The target is an ABM domain-containing protein from Tenacibaculum, possibly a single domain of it: MKKVIIVHLEIKQESRESFMKETFSITSKSKEEIGCLEYNVLENCYSENKFMIYEVYENNKAFDDHKESEHYKKYISFVMPILAKEPVIEIY

The starting binder is an antibody Fv: VH: QVQLVQSGAEVKKPGSSVKVSCKASGGIFRRYVISWVRQAPGQGLEWMGGIIPRDGTANYAQKFQGRVTITADESTSTAYMELSSLRSEDTAVYYCARHNLYGPSLQFWGQGTLVTVSS VL: DIVMTQSPDSLAVSLGERATINCKSSQSYLSELLMKPGLAWYQQKPGQPPKLLIYWASNRASGVPDRFSGSGSGTDFTLTISSLQAEDVAVYYCQQNNDGIITFGQGTKVEIK

The predicted pose of the binder on its target:
């Protein structure tokens, strides 16, 4: 059964450049995972620095593999300090 | 902008039930957890349970299992907590609070509802 | 259910001095999504609802002064007020969210010495 992850992020303005760079990196690496079906980063066109990451995985195992990856762990350690607000995560 | 507005104070007799409401505004009601926390006079904070309005999934503290029922109505953006078989030790201020599904932060709190249980 | 134990139960500190509050959980919990403890700290003054100070063990909430900091991991956590102000007189609570089950510590009353 497919796993859909929706992550809402609000980024501190001074961290926007580094956010874009690191988020491109995790996007590229995540798309190389066999079980990753979608990994898309979207910005609210009316609110700068409000992003949504839309992720789809083949099944629970594929999402677990993503969470165990080095690019995931690196990204989480990077992104948490630069958030303006607590992230909102939805899992379906 | 998120506001949680609770129903007014109540005086109840032992053995009866009370139902407190918590109306949420300024956000997307269905995507967050609404928790209920009580505080007896001079005592600490005590989590009673919480609900995810989107699917109606509720969790309860062991102490209150069987006496508390938490529900949500998405059409009115309102959560409810009903506590049955009231005793004098249930006299407390009852708060609702909102937090993210995958986070610990009770950032938004209602004003509190005093429930007094006396004979 | 997890038990959260704070120490001390009350604390008297001179203005401008450091106040330290400890919180110990009966079980370690780490969010696998965010790789951070689901641990928060709250300040409560009489007649008011609690106010969030710290979330994810070490993140300061918006509008909270720099003198407040959180630290710790595993089962042991600390709230530090680096230079106590008169307005910091309150009861402080730690709180853990373990997979949807929330537990508060018993509270620590902080007073001016």
């Amino acid at each position: 059964m497919k796993k859909v992850i929706i992550v809402h992020l609000e980024i501190k303005q001074e961290s926007r450049e580094s956010f874009m760079k690191e988020t491109f990196s995790i996007t590229s690496k995540s798309k190389e995972e066999i079980g990753c079906l979608e990994y898309n980063v979207l910005e609210n066109c009316y609110s700068e620095n409000k992003f949504m990451i839309y992720e789809v995985y083949e099944n629970n195992k594929a999402f677990d593999d993503h969470k165990e990856s080095e690019h995931y762990k690196k990204y989480i350690s990077f992104v948490m300090p630069i958030l303006a607000k607590e992230p909102v995560i939805e899992i379906y | 902008q998120v506001q949680l507005v609770q129903s007014g104070a109540e005086v109840k007799k032992p053995g009866s039930s009370v139902k407190v409401s918590c109306k949420a505004s300024g956000g997307i009601f269905r995507r967050y957890v609404i928790s209920w926390v009580r505080q007896a006079p001079g005592q600490g904070l005590e989590w009673m349970g919480g609900i995810i309005p989107r699917d109606g999934t509720a969790n309860y503290a062991q102490k209150f299992q069987g006496r508390v029922t938490i529900t949500a109505d998405e059409s009115t953006s309102t959560a409810y907590m009903e506590l049955s078989s009231l005793r004098s030790e249930d006299t407390a201020v009852y708060y609702c609070a909102r937090h993210n599904l995958y986070g610990p932060s009770l950032q938004f709190w209602g004003q509190g509802t005093l429930v007094t249980v006396s004979s | 259910d997890i038990v959260m134990t704070q120490s001390p139960d009350s604390l008297a500190v001179s203005l401008g001095e450091r106040a330290t509050i400890n919180c110990k959980s009966s079980q370690s919990y780490l969010s696998e999504l965010l790789m951070k403890p689901g641990l928060a700290w709250y300040q409560q003054k009489p007649g008011q609802p609690p106010k969030l100070l710290i979330y994810w063990a070490s993140n300061r909430a918006s509008g909270v002064p720099d003198r407040f900091s959180g630290s710790g991991s595993g089962t042991d956590f600390t709230l530090t007020i680096s230079s106590l102000q008169a307005e910091d007189v309150a009861v402080y609570y730690c709180q853990q969210n373990n997979d949807g089950i929330i537990t508060f510590g018993q509270g620590t009353k902080v007073e001016i010495k």

Numbering is sequential along each chain shown and follows no antibody scheme. Nothing here is measured; all structures and outcomes are computed predictions.

The site combines a helical face (target F63 to M80), a loop carrying E86 and P87, and a strand from V88 to Y92. At the start, light-chain CDR-L1 lies against the helical face and reaches target I89, while the heavy-chain loops follow the strand. Both chains meet at target E86.

## Variant 1: two charged side chains

Adding heavy-chain Y32E/light-chain Y55K to the binder should make binding far weaker. In the starting design, heavy-chain Y32 in CDR-H1 rests on target V88, and light-chain Y55, a framework residue, lies against target E86. The variant cannot be placed reliably, so its contacts are unknown. Losing both aromatic surfaces is a plausible cause, though their shares cannot be separated. The starting binder remains the working design.

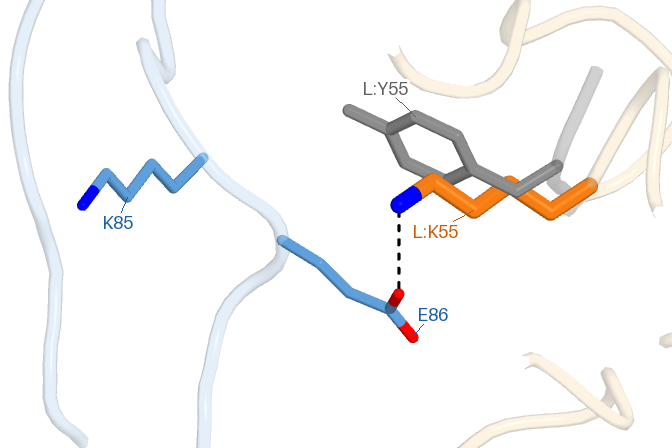
Light-chain Y55K near target K85 and E86, with the old side chain gray, the new one orange and target residues blue. Here and below, any dashes link polar atoms that lie close in one sampled model; the discussion ignores those that don't recur across predictions.

## Variant 2: a ring in CDR-L1

The predicted verdict on light-chain L34F is beneficial. The leucine sits against target M80 and I89; phenylalanine keeps both and also reaches P87. The larger ring probably covers this nonpolar patch more fully, enough to outweigh a lost hydrogen bond between light-chain W56 and target E86. L34F enters the working design.

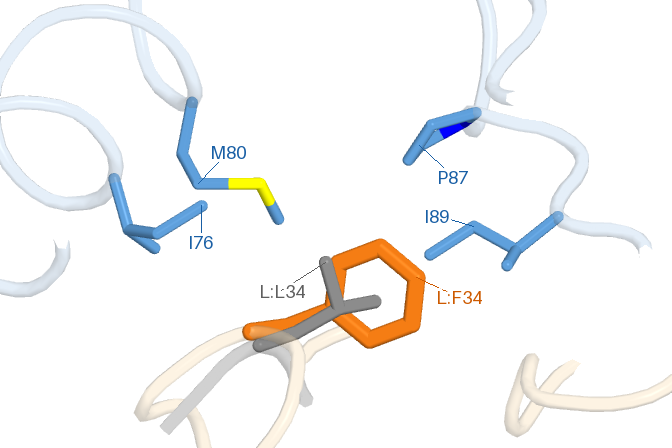
Light-chain L34F among target I76, M80, P87 and I89.

## Variant 3: valine and glutamate in CDR-H3

Next is heavy-chain L101V/P104E. Predicted call: reduces binding. Neither leucine nor valine at 101 holds a lasting contact with the target. P104 only grazes target E86, whereas E104 makes a backbone hydrogen bond to it. That gain may be outweighed by placing one carboxylate near another, or valine may disturb the loop. Neither substitution is kept.

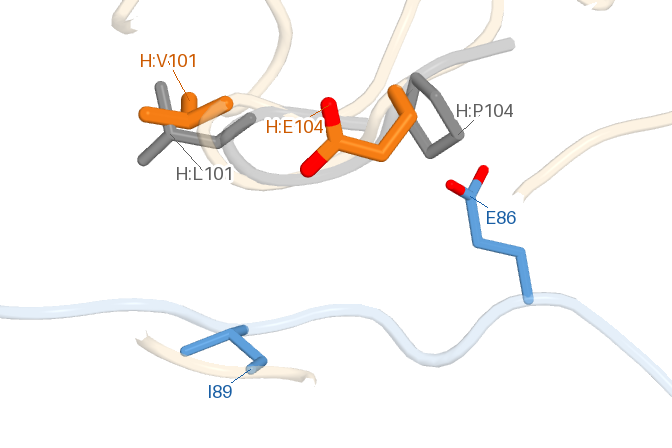
Heavy-chain L101V/P104E near target E86 and I89.

## Variant 4: aspartate in the framework

Carrying light-chain Y55D, the binder is expected to bind worse than the working design. Tyrosine lies against target E86, while the aspartate variant has no dependable pose. Aspartate removes the ring and brings negative charge toward an acidic residue, and either could explain the loss. Y55 stays.

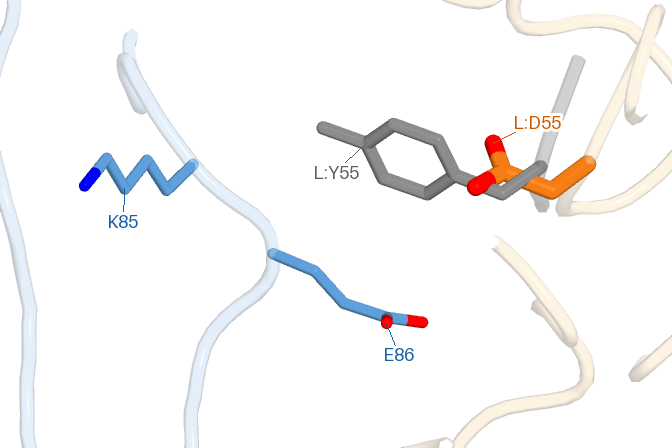
Light-chain Y55D beside target K85 and E86.

## Variant 5: CDR-H1 and CDR-H3

Adding heavy-chain Y32R/G103Y should weaken binding greatly. Beforehand, Y32 covers target V88 and G103 just brushes target E86; afterwards, the binder's placement is uncertain. Arginine may be a poor partner for the nonpolar valine, and tyrosine may not fit where CDR-H3 has a glycine. The working design is unchanged.

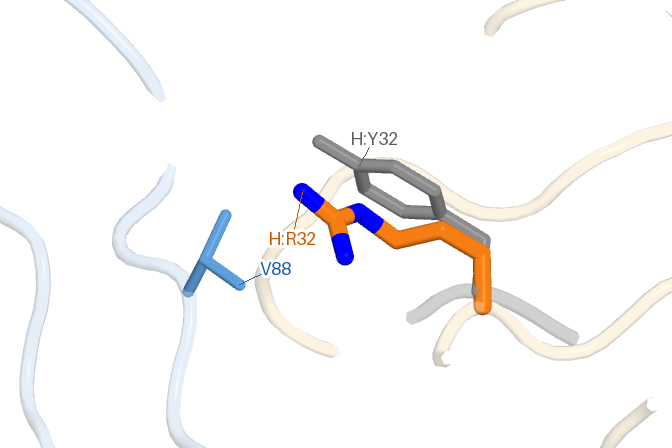
Heavy-chain Y32R near target V88, with the variant laid onto the earlier design's pose.

## Variant 6: proline at heavy-chain 102

For heavy-chain Y102P, the computed verdict is strongly detrimental. This CDR-H3 tyrosine spans target I89 and I91 on the strand, and the variant yields no trustworthy complex. Proline offers much less surface to the isoleucines and also restricts the backbone, so both packing and loop shape may suffer. Y102 is retained.

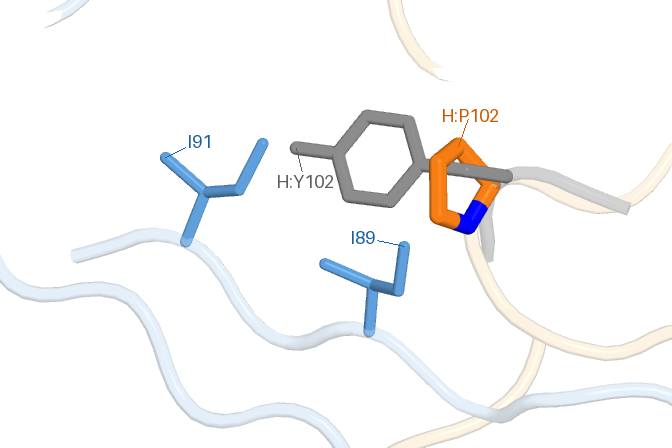
Heavy-chain Y102P beside target I89 and I91.

## Variant 7: a proline changes place

Heavy-chain N100P/P104A comes next, and the prediction is that it enhances binding. N100 hydrogen-bonds to the backbone of target P87; P100 instead fits against E86 and V88. A104 makes a backbone hydrogen bond to target E86, plausibly because alanine has the amide hydrogen that proline lacks. Elsewhere, heavy-chain R31 gains contact with target H8, and light-chain W56 recovers its hydrogen bond to E86.

E104 makes the same kind of backbone bond in variant 3, so that bond alone does not guarantee a gain. Both substitutions are carried forward, with the credit undivided.

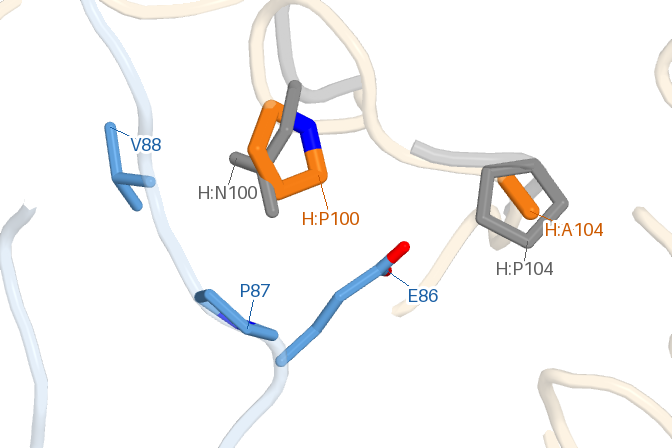
Heavy-chain N100P/P104A near target E86, P87 and V88.

## Variant 8: two light-chain aromatics

With light-chain F34M/W56K, the binder is predicted to bind far worse than the working design. F34 covers target M80, P87 and I89, while W56 in CDR-L2 lies against M80 and E86 and hydrogen-bonds to the latter. No reliable pose emerges for the variant. Removing both rings probably strips much of the cover from target M80. The pair is dropped.

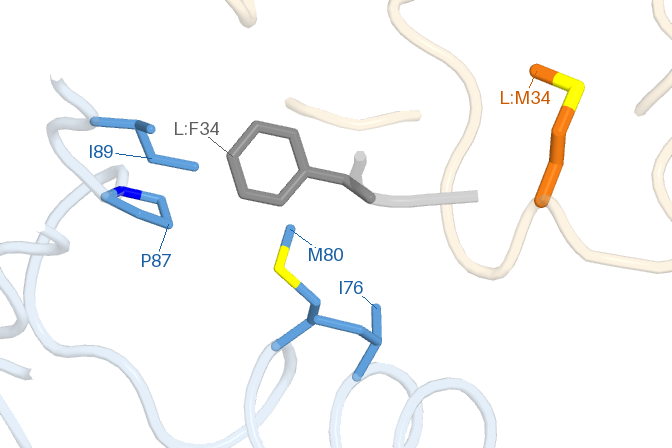
Light-chain F34M near target I76, M80, P87 and I89, with the variant superimposed on the earlier design's pose.

## Variant 9: CDR-L1 and CDR-L2

Introducing light-chain L33V/M35K/N59V should make binding weaker. V33 preserves the backbone hydrogen bond to target Y72. M35 rests on target K73 and I76, whereas K35 forms a salt bridge with E68, hydrogen-bonds to the K67 backbone and leans on Y72. V59 loses the asparagine's hydrogen bond to the target M80 backbone and hardly reaches that residue. Heavy-chain P100 gains contact with target P87.

The lost bond at 59 or the shorter side chain at 33 may outweigh the new contacts. The set is not adopted.

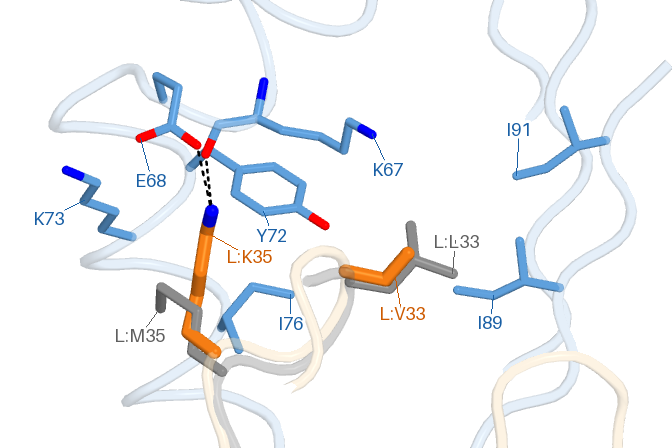
Light-chain L33V/M35K with target K67, E68, Y72, K73, I76 and I89.

## Variant 10: basic residues in CDR-L1

The modelled verdict on light-chain M35K/K36R is beneficial. K35 again pairs with target E68 and bonds to the K67 backbone, exchanging methionine's contact with K73 for Y72 while keeping I76. Lysine suits this spot chemically, with a nonpolar stem for packing and a charged tip for the glutamate. R36 lies on target M80 as K36 does, and light-chain L33 regains contact with target I89.

Both substitutions join the working design. The result hints that the valines hold variant 9 back, but it does not isolate M35K.

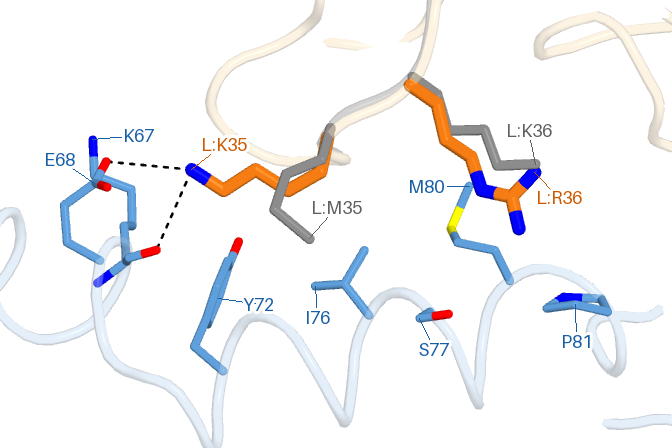
Light-chain M35K/K36R along target K67, E68, Y72, I76 and M80.

## Variant 11: three aromatic substitutions

Now heavy-chain Y32W/light-chain L33Y/light-chain W56F. Predicted call: greatly reduces binding. W32 still covers target V88, and Y33 keeps the leucine's contacts while adding target K67. F56 holds target M80 and picks up P87, but loses both packing and hydrogen bonding to E86, having no donor in its ring. Heavy-chain P100 also leaves E86 and heavy-chain R31 leaves V88, although heavy-chain R54 gains packing and a hydrogen bond at target Y92.

A looser fit around target E86 is a possible cause, but no single substitution can be blamed. None is kept.

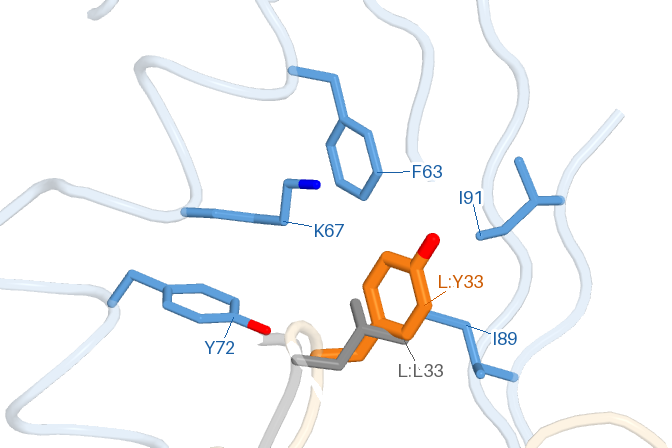
Light-chain L33Y among target F63, K67, Y72, I89 and I91.

## Variant 12: two peripheral leucines

Carrying heavy-chain L101T/light-chain L30Y, the binder should bind much like the working design. L101 only skims target I89, and T101 has no persistent contact; nor does either residue at light-chain 30. Elsewhere, heavy-chain R54 meets target Y92 and light-chain Y55 bonds to the target E86 backbone. Light-chain E32 loses its salt bridge with target K67 but also its closeness to the acidic D64. These shifts may cancel. The working design stays as it is.

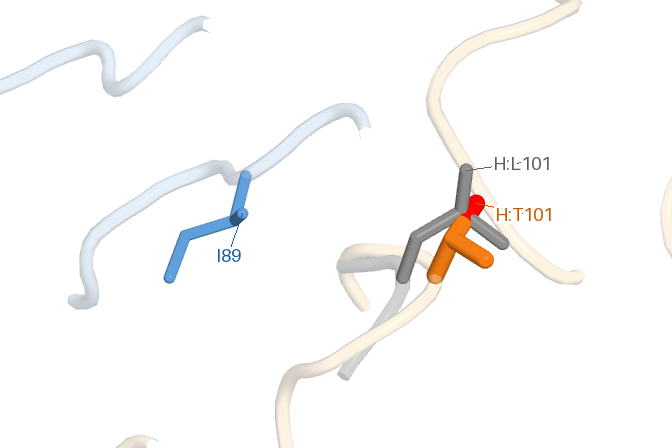
Heavy-chain L101T near target I89.

## Variant 13: isoleucine and histidine in CDR-H3

Adding heavy-chain Y102I/S105H is expected to make binding far weaker. Y102 covers target I89 and I91, and S105 hydrogen-bonds to target E86 through both backbone and side chain. The variant's pose is too uncertain to read. Isoleucine may lack the ring's reach, and histidine may crowd E86. Both are discarded.

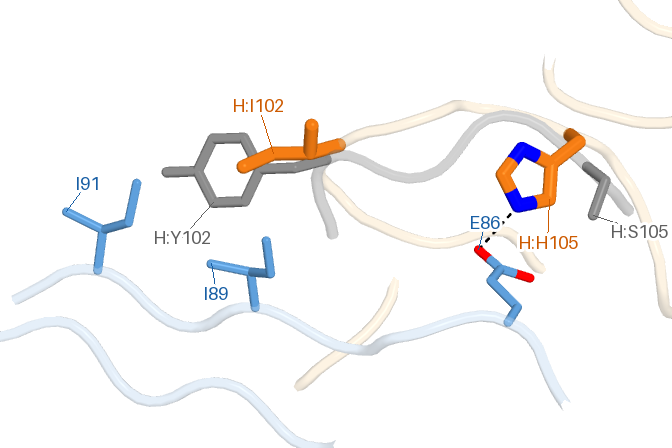
Heavy-chain Y102I/S105H near target E86, I89 and I91.

## Variant 14: CDR-H3 and CDR-L1

For heavy-chain H99G/light-chain L30Y/light-chain E32D, the predicted verdict is beneficial. Positions 99 and 30 make no consistent target contact before or after. Light-chain E32 forms a salt bridge with target K67 but sits near the acidic D64 and E68; the shorter D32 keeps the bridge and clears D64, though E68 remains close. Light-chain L33 gains target I91 and light-chain Y55 bonds to the E86 backbone, while heavy-chain S105 loses its backbone bond to E86.

Reduced repulsion is a reasonable explanation, but the other two substitutions could act through loop shape. All three are carried forward.

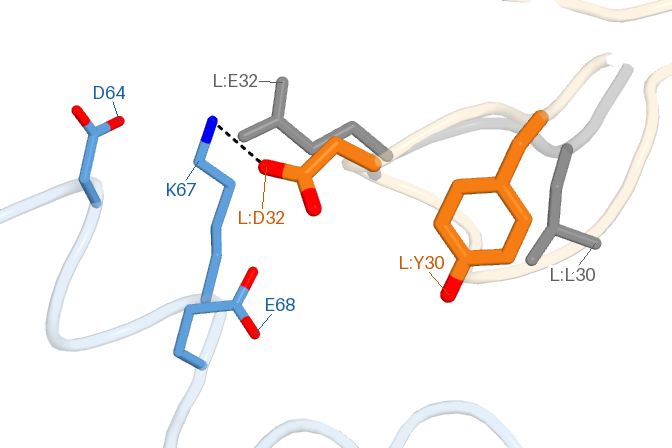
Light-chain L30Y/E32D with target D64, K67 and E68.

## Variant 15: lysine at light-chain 36

Next is the reversion light-chain R36K. Predicted call: sharply reduces binding. Both side chains rest on target M80, so the local contacts do not explain the size of the effect. Light-chain Y55 loses its contact with target K85 and its bond to the E86 backbone, while heavy-chain R31 gains a hydrogen bond to target H8. Arginine may help seat the light chain indirectly. R36 stays, and this single substitution shows that it matters to the prediction in its own right.

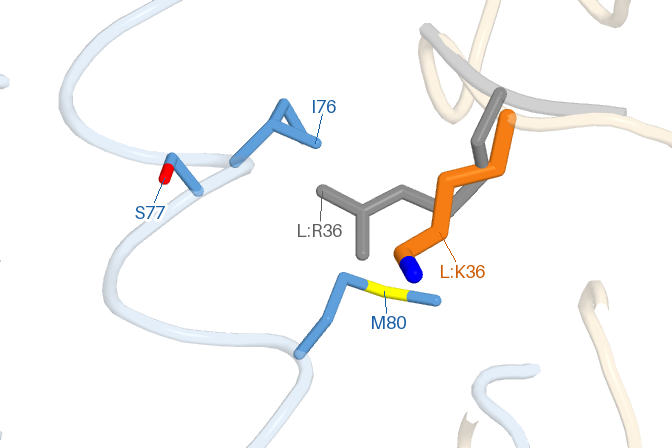
Light-chain R36K near target I76, S77 and M80.

## Variant 16: light-chain 35 and 55

Carrying light-chain K35R/Y55H, the binder is modelled to bind worse than the working design. R35 keeps the lysine's contacts with target K67, E68 and Y72, but also touches K73, bringing positive charges together. H55 still meets target E86 but loses K85 and the bond to the E86 backbone. Either change could be responsible, even though light-chain D32 is no longer close to target E68. Neither is kept.

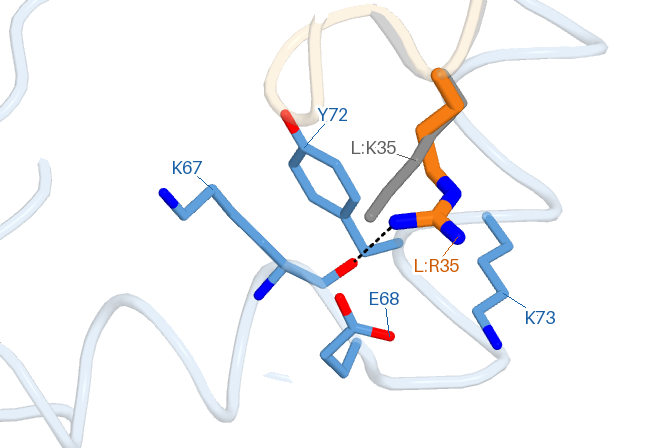
Light-chain K35R among target K67, E68, Y72 and K73.

## Final design

The best design is variant 14, predicted to bind far better than the start. It carries heavy-chain H99G/N100P/P104A and light-chain L30Y/E32D/L34F/M35K/K36R.

Its sequence: VH: QVQLVQSGAEVKKPGSSVKVSCKASGGIFRRYVISWVRQAPGQGLEWMGGIIPRDGTANYAQKFQGRVTITADESTSTAYMELSSLRSEDTAVYYCARGPLYGASLQFWGQGTLVTVSS VL: DIVMTQSPDSLAVSLGERATINCKSSQSYYSDLFKRPGLAWYQQKPGQPPKLLIYWASNRASGVPDRFSGSGSGTDFTLTISSLQAEDVAVYYCQQNNDGIITFGQGTKVEIK

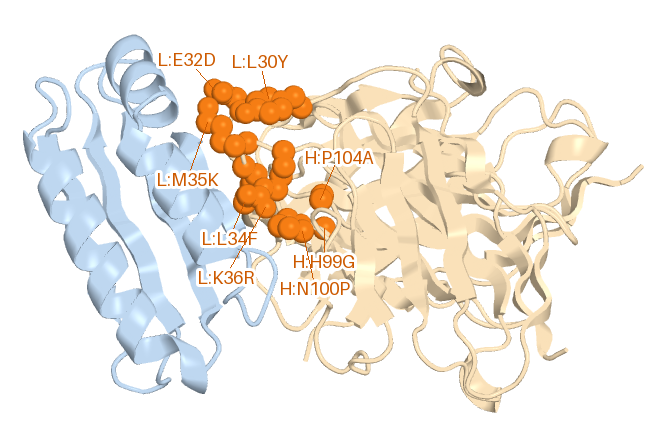
The final complex, with the target pale blue, the binder pale orange and side chains that differ from the start as orange spheres.

## What the target wants

The predictions favor broad nonpolar cover over target M80, P87, V88, I89 and I91. This comes from rings at light-chain F34 and W56 and heavy-chain Y32 and Y102, helped by light-chain L33. Light-chain 36, also on M80, favors arginine over lysine.

Around target E86, they favor uncharged partners: heavy-chain P100 for packing, small residues at heavy-chain 104 and 105 for hydrogen bonds, and light-chain Y55 and W56 for both. On the helical face, the favored arrangement pairs light-chain D32 with target K67 and light-chain K35 with target E68, clear of the like charges on D64 and K73.

The predictions argue against acids near target E86, against trading interface rings for charged or smaller side chains, and, less certainly, against bulk at heavy-chain 103 or 105. The evidence is most direct for light-chain F34, R36 and Y55 and heavy-chain Y102, each tested by a single substitution; the other preferences are inferred from combinations.